Interface mutations in a nanobody against an Enterobacteriaceae membrane protein

The starting design is a 117-residue nanobody modelled against a mostly helical surface of an Enterobacteriaceae membrane protein, possibly represented here by a single domain.

Target sequence: MVTIVRASDIGKPCSPFMSYASGAVLAEQRGDFQKAAEVWSKALVFAHNAVNRQWAGSRIEFCSNAVHRGWGVPDESETV

Starting nanobody: QVQLQESGGGLVQPGGSLRLSCAASGSLSSILIVGWYRQAPGKQRELVAAITSGGITGYADSVKGRFTISRDNAKNTVYLQMNSLKPEDTAVYYCTALPLNSNDEYWGQGTQVTVSS

Folding the sequences together gives this model.
Amino acid sequence: MVTIVRASDIGKPCSPFMSYASGAVLAEQRGDFQKAAEVWSKALVFAHNAVNRQWAGSRIEFCSNAVHRGWGVPDESETV
Amino acid sequence: QVQLQESGGGLVQPGGSLRLSCAASGSLSSILIVGWYRQAPGKQRELVAAITSGGITGYADSVKGRFTISRDNAKNTVYLQMNSLKPEDTAVYYCTALPLNSNDEYWGQGTQVTVSS
Repeated sequence: MVTIVRASDIGKPCSPFMSYASGAVLAEQRGDFQKAAEVWSKALVFAHNAVNRQWAGSRIEFCSNAVHRGWGVPDESETV
Repeated sequence: QVQLQESGGGLVQPGGSLRLSCAASGSLSSILIVGWYRQAPGKQRELVAAITSGGITGYADSVKGRFTISRDNAKNTVYLQMNSLKPEDTAVYYCTALPLNSNDEYWGQGTQVTVSS
């Protein structure tokens, strides 16, 4: 067998990194860039390789810029 | 090419504080993420804190509220302020830099932090 997948790996939940990354992507898709940046920051801590750190870091910067530029859903918790 | 030089490690009593510095030989403007990893003997290396080029930070749960990462782009230096230190914080601490659009991550040589009475 060229690729060996243990039976215990089949059907397992995503890694902590992928769990946070998936949630961050969903937040981006609904335009909640403040939430997306927060969740990507959690994902970053669980990134075990440079590819995942690059991905999370790049999305943090994108989402943070989106908030700064006023894209997406406005935060109305402190305003009228 | 970026070279990283850590400093500020040493021996400190429990409850004490240390400030680690990571000085870069080149500009940090091309660096997407600067991180602090630590590795205790016999343990896996772990990321304890990271800061992005835009100043967004992330922390491991084990250090939240005690460690603060900050970045001084004018000095090309990143700091890790470590407060309320515990014996379990004893490790070699490594500064790392991940360039924008490259997976060639730079690593410093490490600085020893020992928390012991």

Numbering is sequential along each chain and follows no antibody scheme. All structures are computed, and each change in binding is a model's estimate, not a measurement.

In the binder's CDR1, L32 and I33 flank target G57. CDR2 hydrogen-bonds to target E61 and covers target I60. CDR3 holds target Q54 through backbone hydrogen bonds and forms a salt bridge from E105 to target R53. Framework residues Y37 and L47 meet target R53 and V45, respectively. This design is the first baseline.

G54R in the binder, compared with the baseline, produces looser predicted binding. The glycine's backbone hydrogen bond to target E61 gives way to arginine contacts with target E61, S64 and N65, including a hydrogen bond to N65. These additions apparently do not repay the loss.

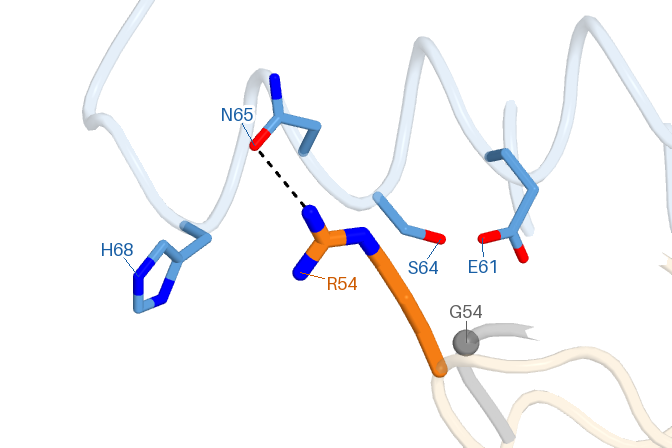
G54R, with the old residue in gray, the new in orange, and target E61, S64, N65 and H68 in blue. Dashes in these pictures mark polar contacts in a single prediction; only those that persist from model to model count as bonds in the text.

If the binder carries I33H/G54E/L100E, it is expected to bind far less strongly. No reliable pose emerges. Histidine may disrupt the packing of I33 against target L44, R53 and G57, and E54 may repel target E61, but the effects cannot be separated.

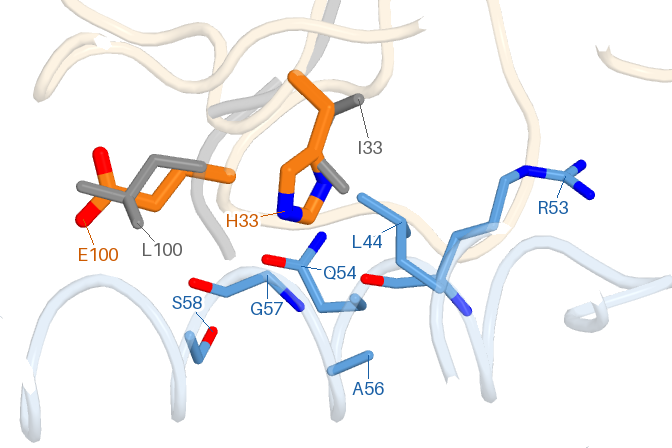
I33H and L100E superimposed on the baseline pose, with target L44, R53, Q54 and G57.

Judged against the baseline, G54Y/I56S/L100Q confers greatly diminished predicted binding. Tyrosine, like arginine earlier, exchanges the backbone bond to target E61 for a bond to N65. Serine hydrogen-bonds to target S64 but gives up the nonpolar contact with I60, while binder position 100 stays peripheral. Either exchange could be costly.

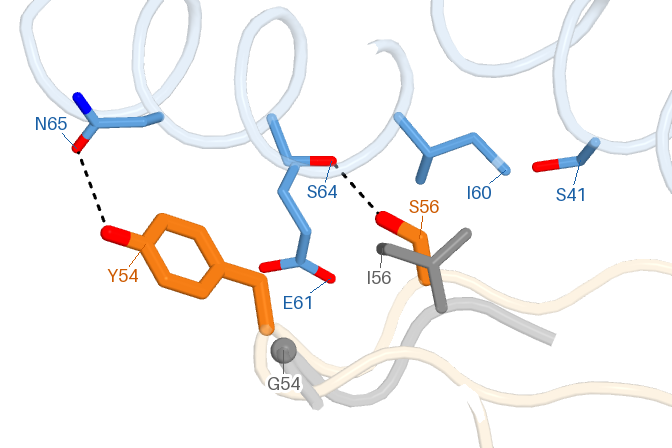
G54Y and I56S beside target I60, E61, S64 and N65.

Modelled binding with L98F worsens sharply. This CDR3 leucine lies against target R53 and Q54, whereas phenylalanine keeps only R53 and the nanobody adopts another pose. The rigid ring may be too bulky for the original arrangement.

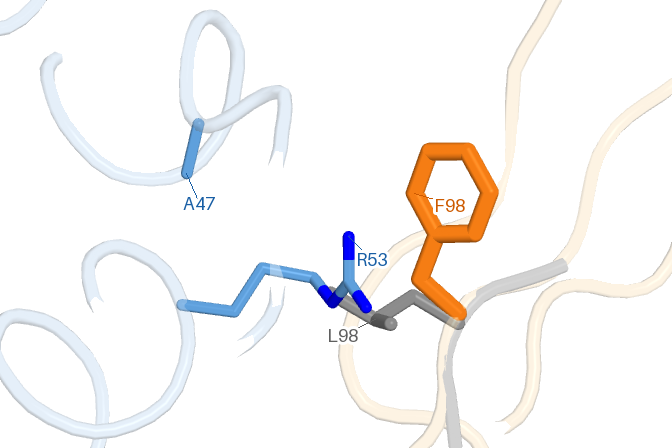
L98F near target A47 and R53, with the baseline binder superimposed on the variant's pose.

T57A produces predicted binding roughly equivalent to the baseline's and is not kept. Both residues only graze target S41, suggesting that this CDR2 side chain contributes little.

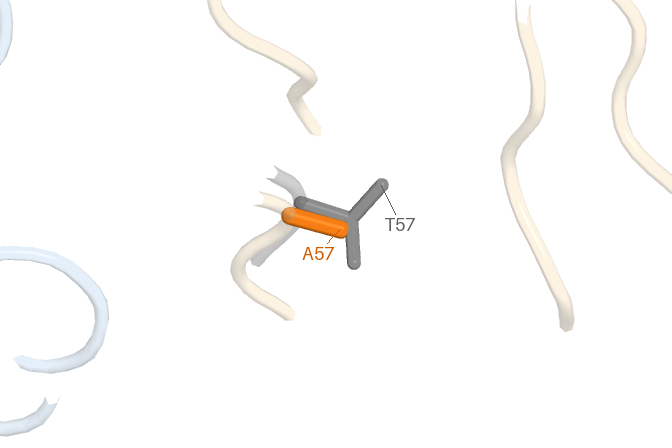
T57A, with no target residue close enough to be drawn.

With L32N/N101M/N103K, the binder is expected to bind much less strongly. Asparagine at 32 gains hydrogen bonds to target Q54, but position 101 loses its backbone bond to that residue. Lysine leaves target A50 and V51, and binder I33 loses target R53. The new polar contacts seem insufficient to offset these scattered losses.

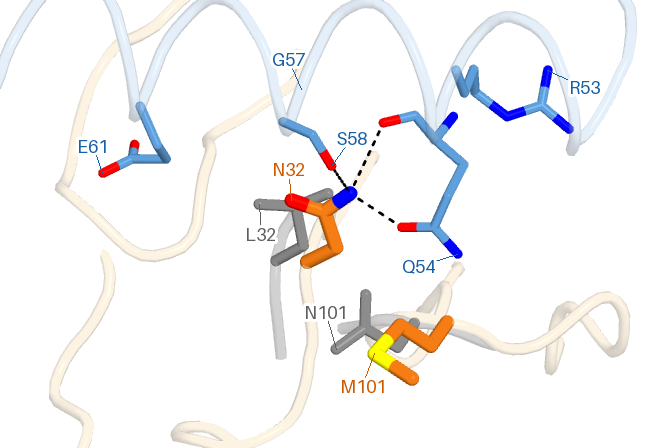
L32N and N101M with target R53, Q54, G57, S58 and E61.

Relative to the baseline, P99K/L100Y/S102N confers diminished computed binding. Binder positions 99 and 102 lose their backbone bonds to target Q54, tyrosine stays marginal, and binder N103 separates from target A50. Since proline restricts backbone motion, its removal may loosen CDR3, although it is not tested alone.

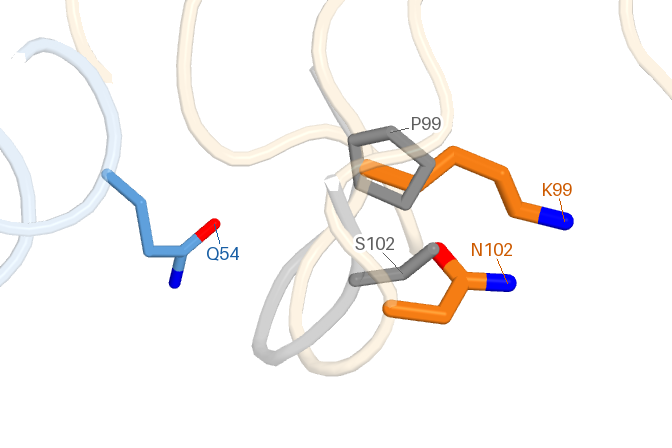
S102N and P99K around target Q54.

Predicted binding with I33E worsens greatly, and the nanobody cannot be placed reliably. Isoleucine fits against target L44, R53 and G57. Burying a carboxylate there probably costs more than any attraction to the arginine returns.

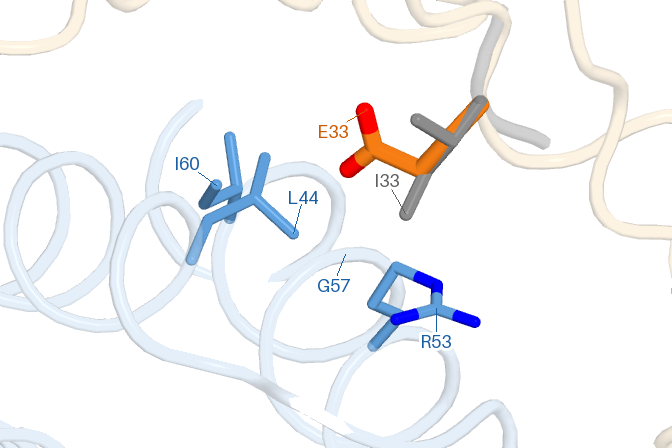
I33E superimposed on the baseline pose, with target L44, R53, G57 and I60.

I33V/G54R/N101Y, compared with the baseline, produces far looser modelled binding. It shortens a central hydrophobic side chain and alters residues whose backbones bond to target E61 and Q54. Without a trustworthy pose, the cause remains unresolved.

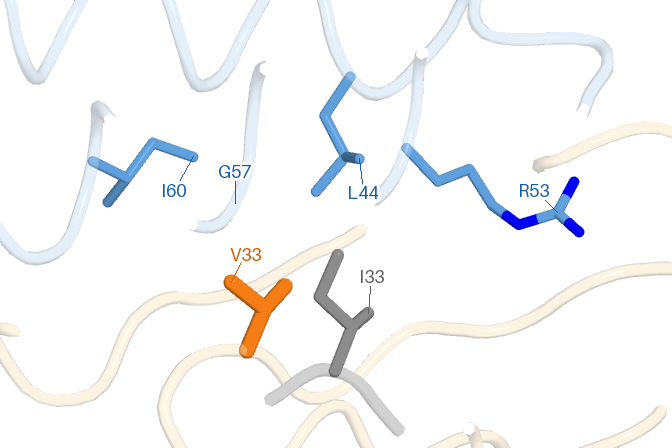
I33V among target L44, R53, G57 and I60.

If mutated by G54R/I56R/S102N, the binder is predicted to bind far less strongly. Its placement is again uncertain. Two nearby arginines may crowd CDR2, and one replaces the isoleucine that provided a nonpolar partner for target I60.

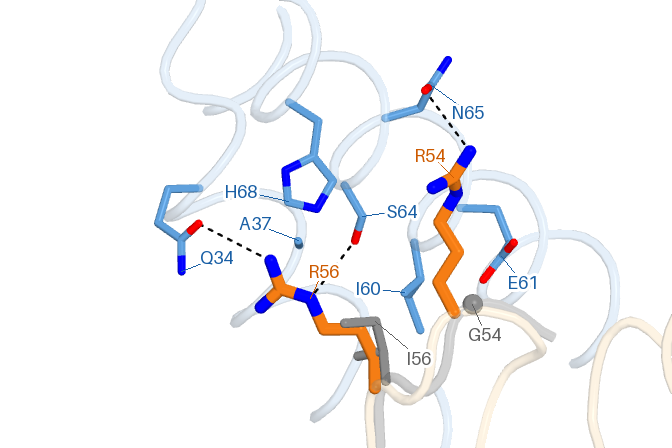
I56R and G54R near target I60, E61, S64 and N65.

Judged against the baseline, G58A confers improved predicted binding and is carried forward. The CDR2 glycine only brushes target S41 and V45, whereas alanine rests against S41. Its methyl group plausibly fills a small gap and may also steady the backbone.

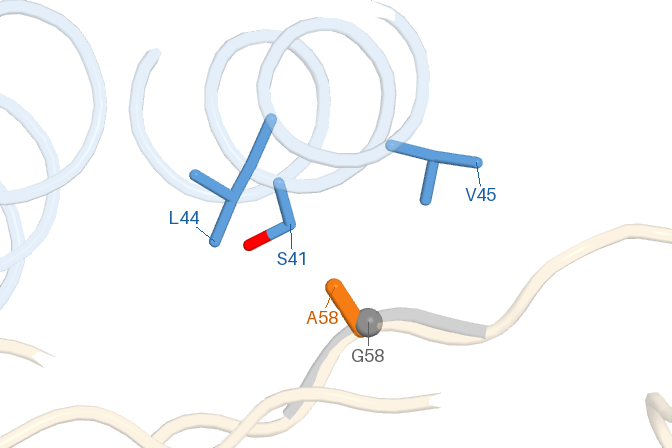
G58A facing target S41, L44 and V45.

On the new G58A baseline, computed binding with L32M worsens markedly. Methionine retains target Q54 and G57 and adds S58, while binder S53 gains hydrogen bonds to target E61. However, binder T52 no longer presses against E61, and binder N103 loses target V51. These mixed changes do not readily explain so large a decline.

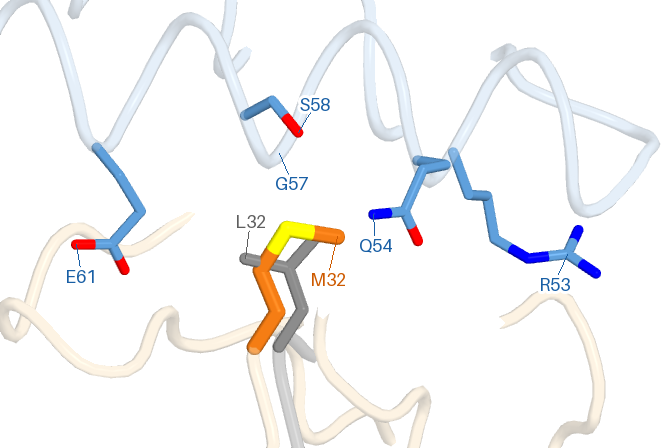
L32M with target R53, Q54, G57, S58 and E61.

G54D/N101P/N103K produces far looser predicted binding than the baseline, with no dependable pose. Aspartate may repel target E61, proline may distort CDR3, and lysine may fit poorly where N103 met the nonpolar target residues A50 and V51.

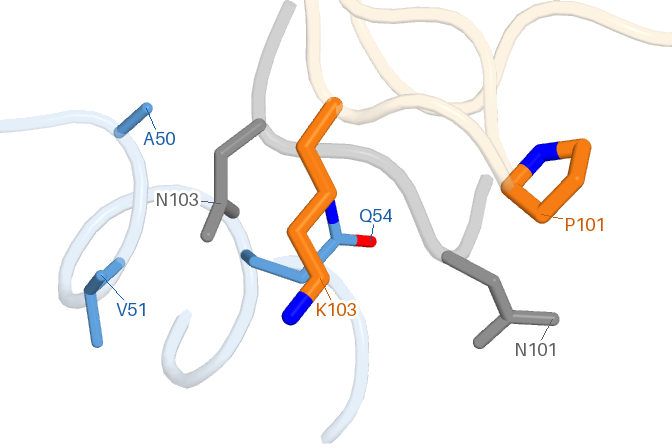
N103K and N101P superimposed on the baseline pose, with target A50, V51 and Q54.

Given G54A, the binder is expected to bind much less strongly. The backbone bond to target E61 survives, and binder L32 and S53 gain contacts with that glutamate as T52 loses its packing there. A subtle shift in CDR2 is possible, but the contacts leave the size of the loss unexplained.

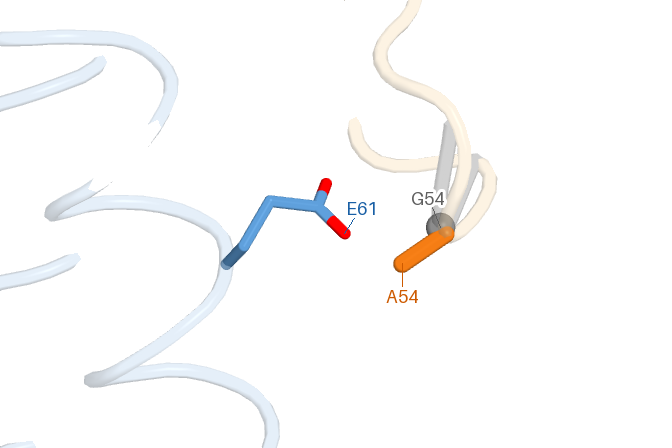
G54A beside target E61.

Against the baseline, I56L confers greatly diminished modelled binding. Leucine still meets target I60 and S64, but binder I33 loses target L44. Moving the side-chain branch outward may therefore disturb neighbouring packing even though hydrophobic character is preserved.

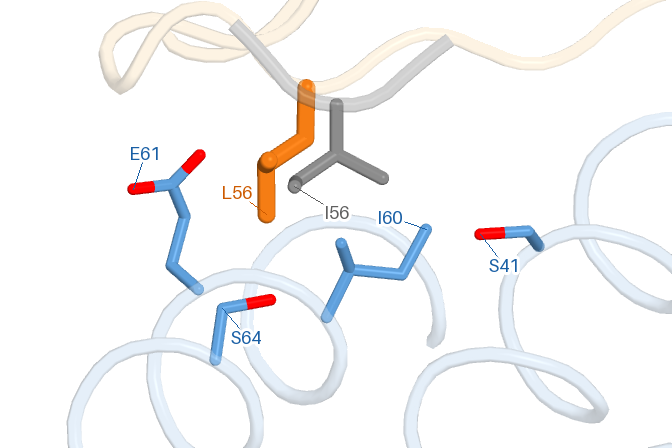
I56L with target S41, I60, E61 and S64.

Predicted binding with G54R/I56V/L100F improves, and this design becomes the baseline. Arginine now lies along target E61 and N65 while keeping the backbone bond to E61, which G54R alone lost in the starting design. Valine retains target I60 but releases S64, and phenylalanine only skims target Q54 and E61. Packing against E61 also passes from binder T52 to L32. The smaller valine, or the earlier G58A, may help accommodate arginine, but no single mutation can be credited.

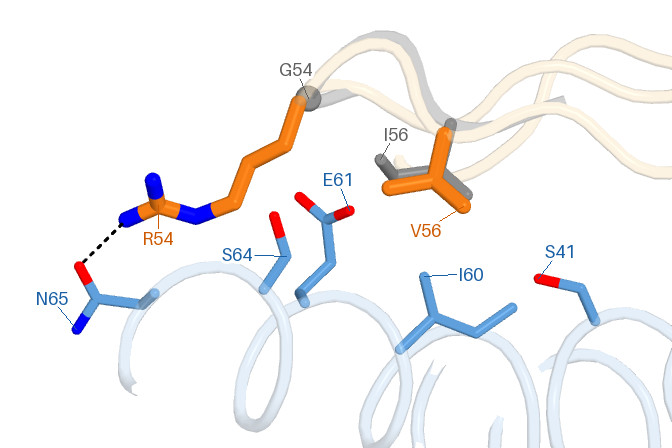
G54R and I56V with target I60, E61, S64 and N65.

V34I/V56I/S102G, compared with this baseline, produces far looser predicted binding. Isoleucine at 56 regains target S64, binder T52 again rests on target E61, and binder position 34 still makes no stable contact. In CDR3, however, positions 101 and 102 lose their backbone bonds to target Q54, and N103 leaves target A50 and V51. Added flexibility from glycine is a plausible cause, though it is not isolated.

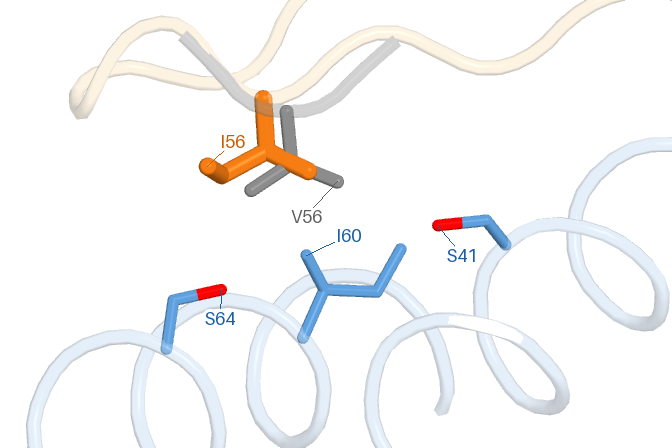
V56I near target S41, I60 and S64.

The best design overall is G54R/I56V/G58A/L100F, which has a confidently modelled interface and far better predicted binding than the starting nanobody.

Its sequence: QVQLQESGGGLVQPGGSLRLSCAASGSLSSILIVGWYRQAPGKQRELVAAITSRGVTAYADSVKGRFTISRDNAKNTVYLQMNSLKPEDTAVYYCTALPFNSNDEYWGQGTQVTVSS

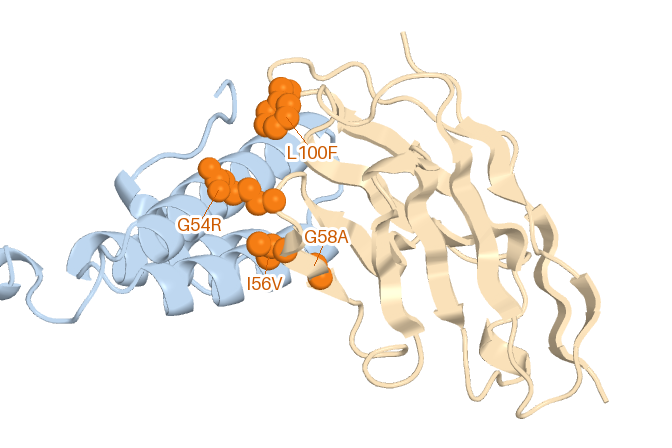
The whole complex, with the target in pale blue, the binder in pale orange and the side chains of G54R/I56V/G58A/L100F as orange spheres.

The predictions favor a closely fitted aliphatic centre on the binder: I33 against target L44, R53 and G57, L32 against target Q54 and G57, and L98 against target R53 and Q54. In CDR2 they favor alanine at 58 beside target S41, a beta-branched hydrophobic residue at 56 on target I60, and hydrogen bonds to target E61 from T52 and the backbone of position 54. Arginine at 54 is favored only in the company of V56, A58 and F100. The best design also keeps the CDR3 backbone bonds from P99, N101 and S102 to target Q54, with N103 against target A50 and V51. Binder Y37, L47 and E105 remain in contact but are untested.

The predictions argue against glutamate at binder position 33, phenylalanine at 98, and combinations that put an acid at 54 or a polar residue at 56, or that pull CDR3 away from target Q54. Even the conservative L32M, G54A and I56L are strongly disfavored, so neither similar chemistry nor additional contacts assure a better modelled fit.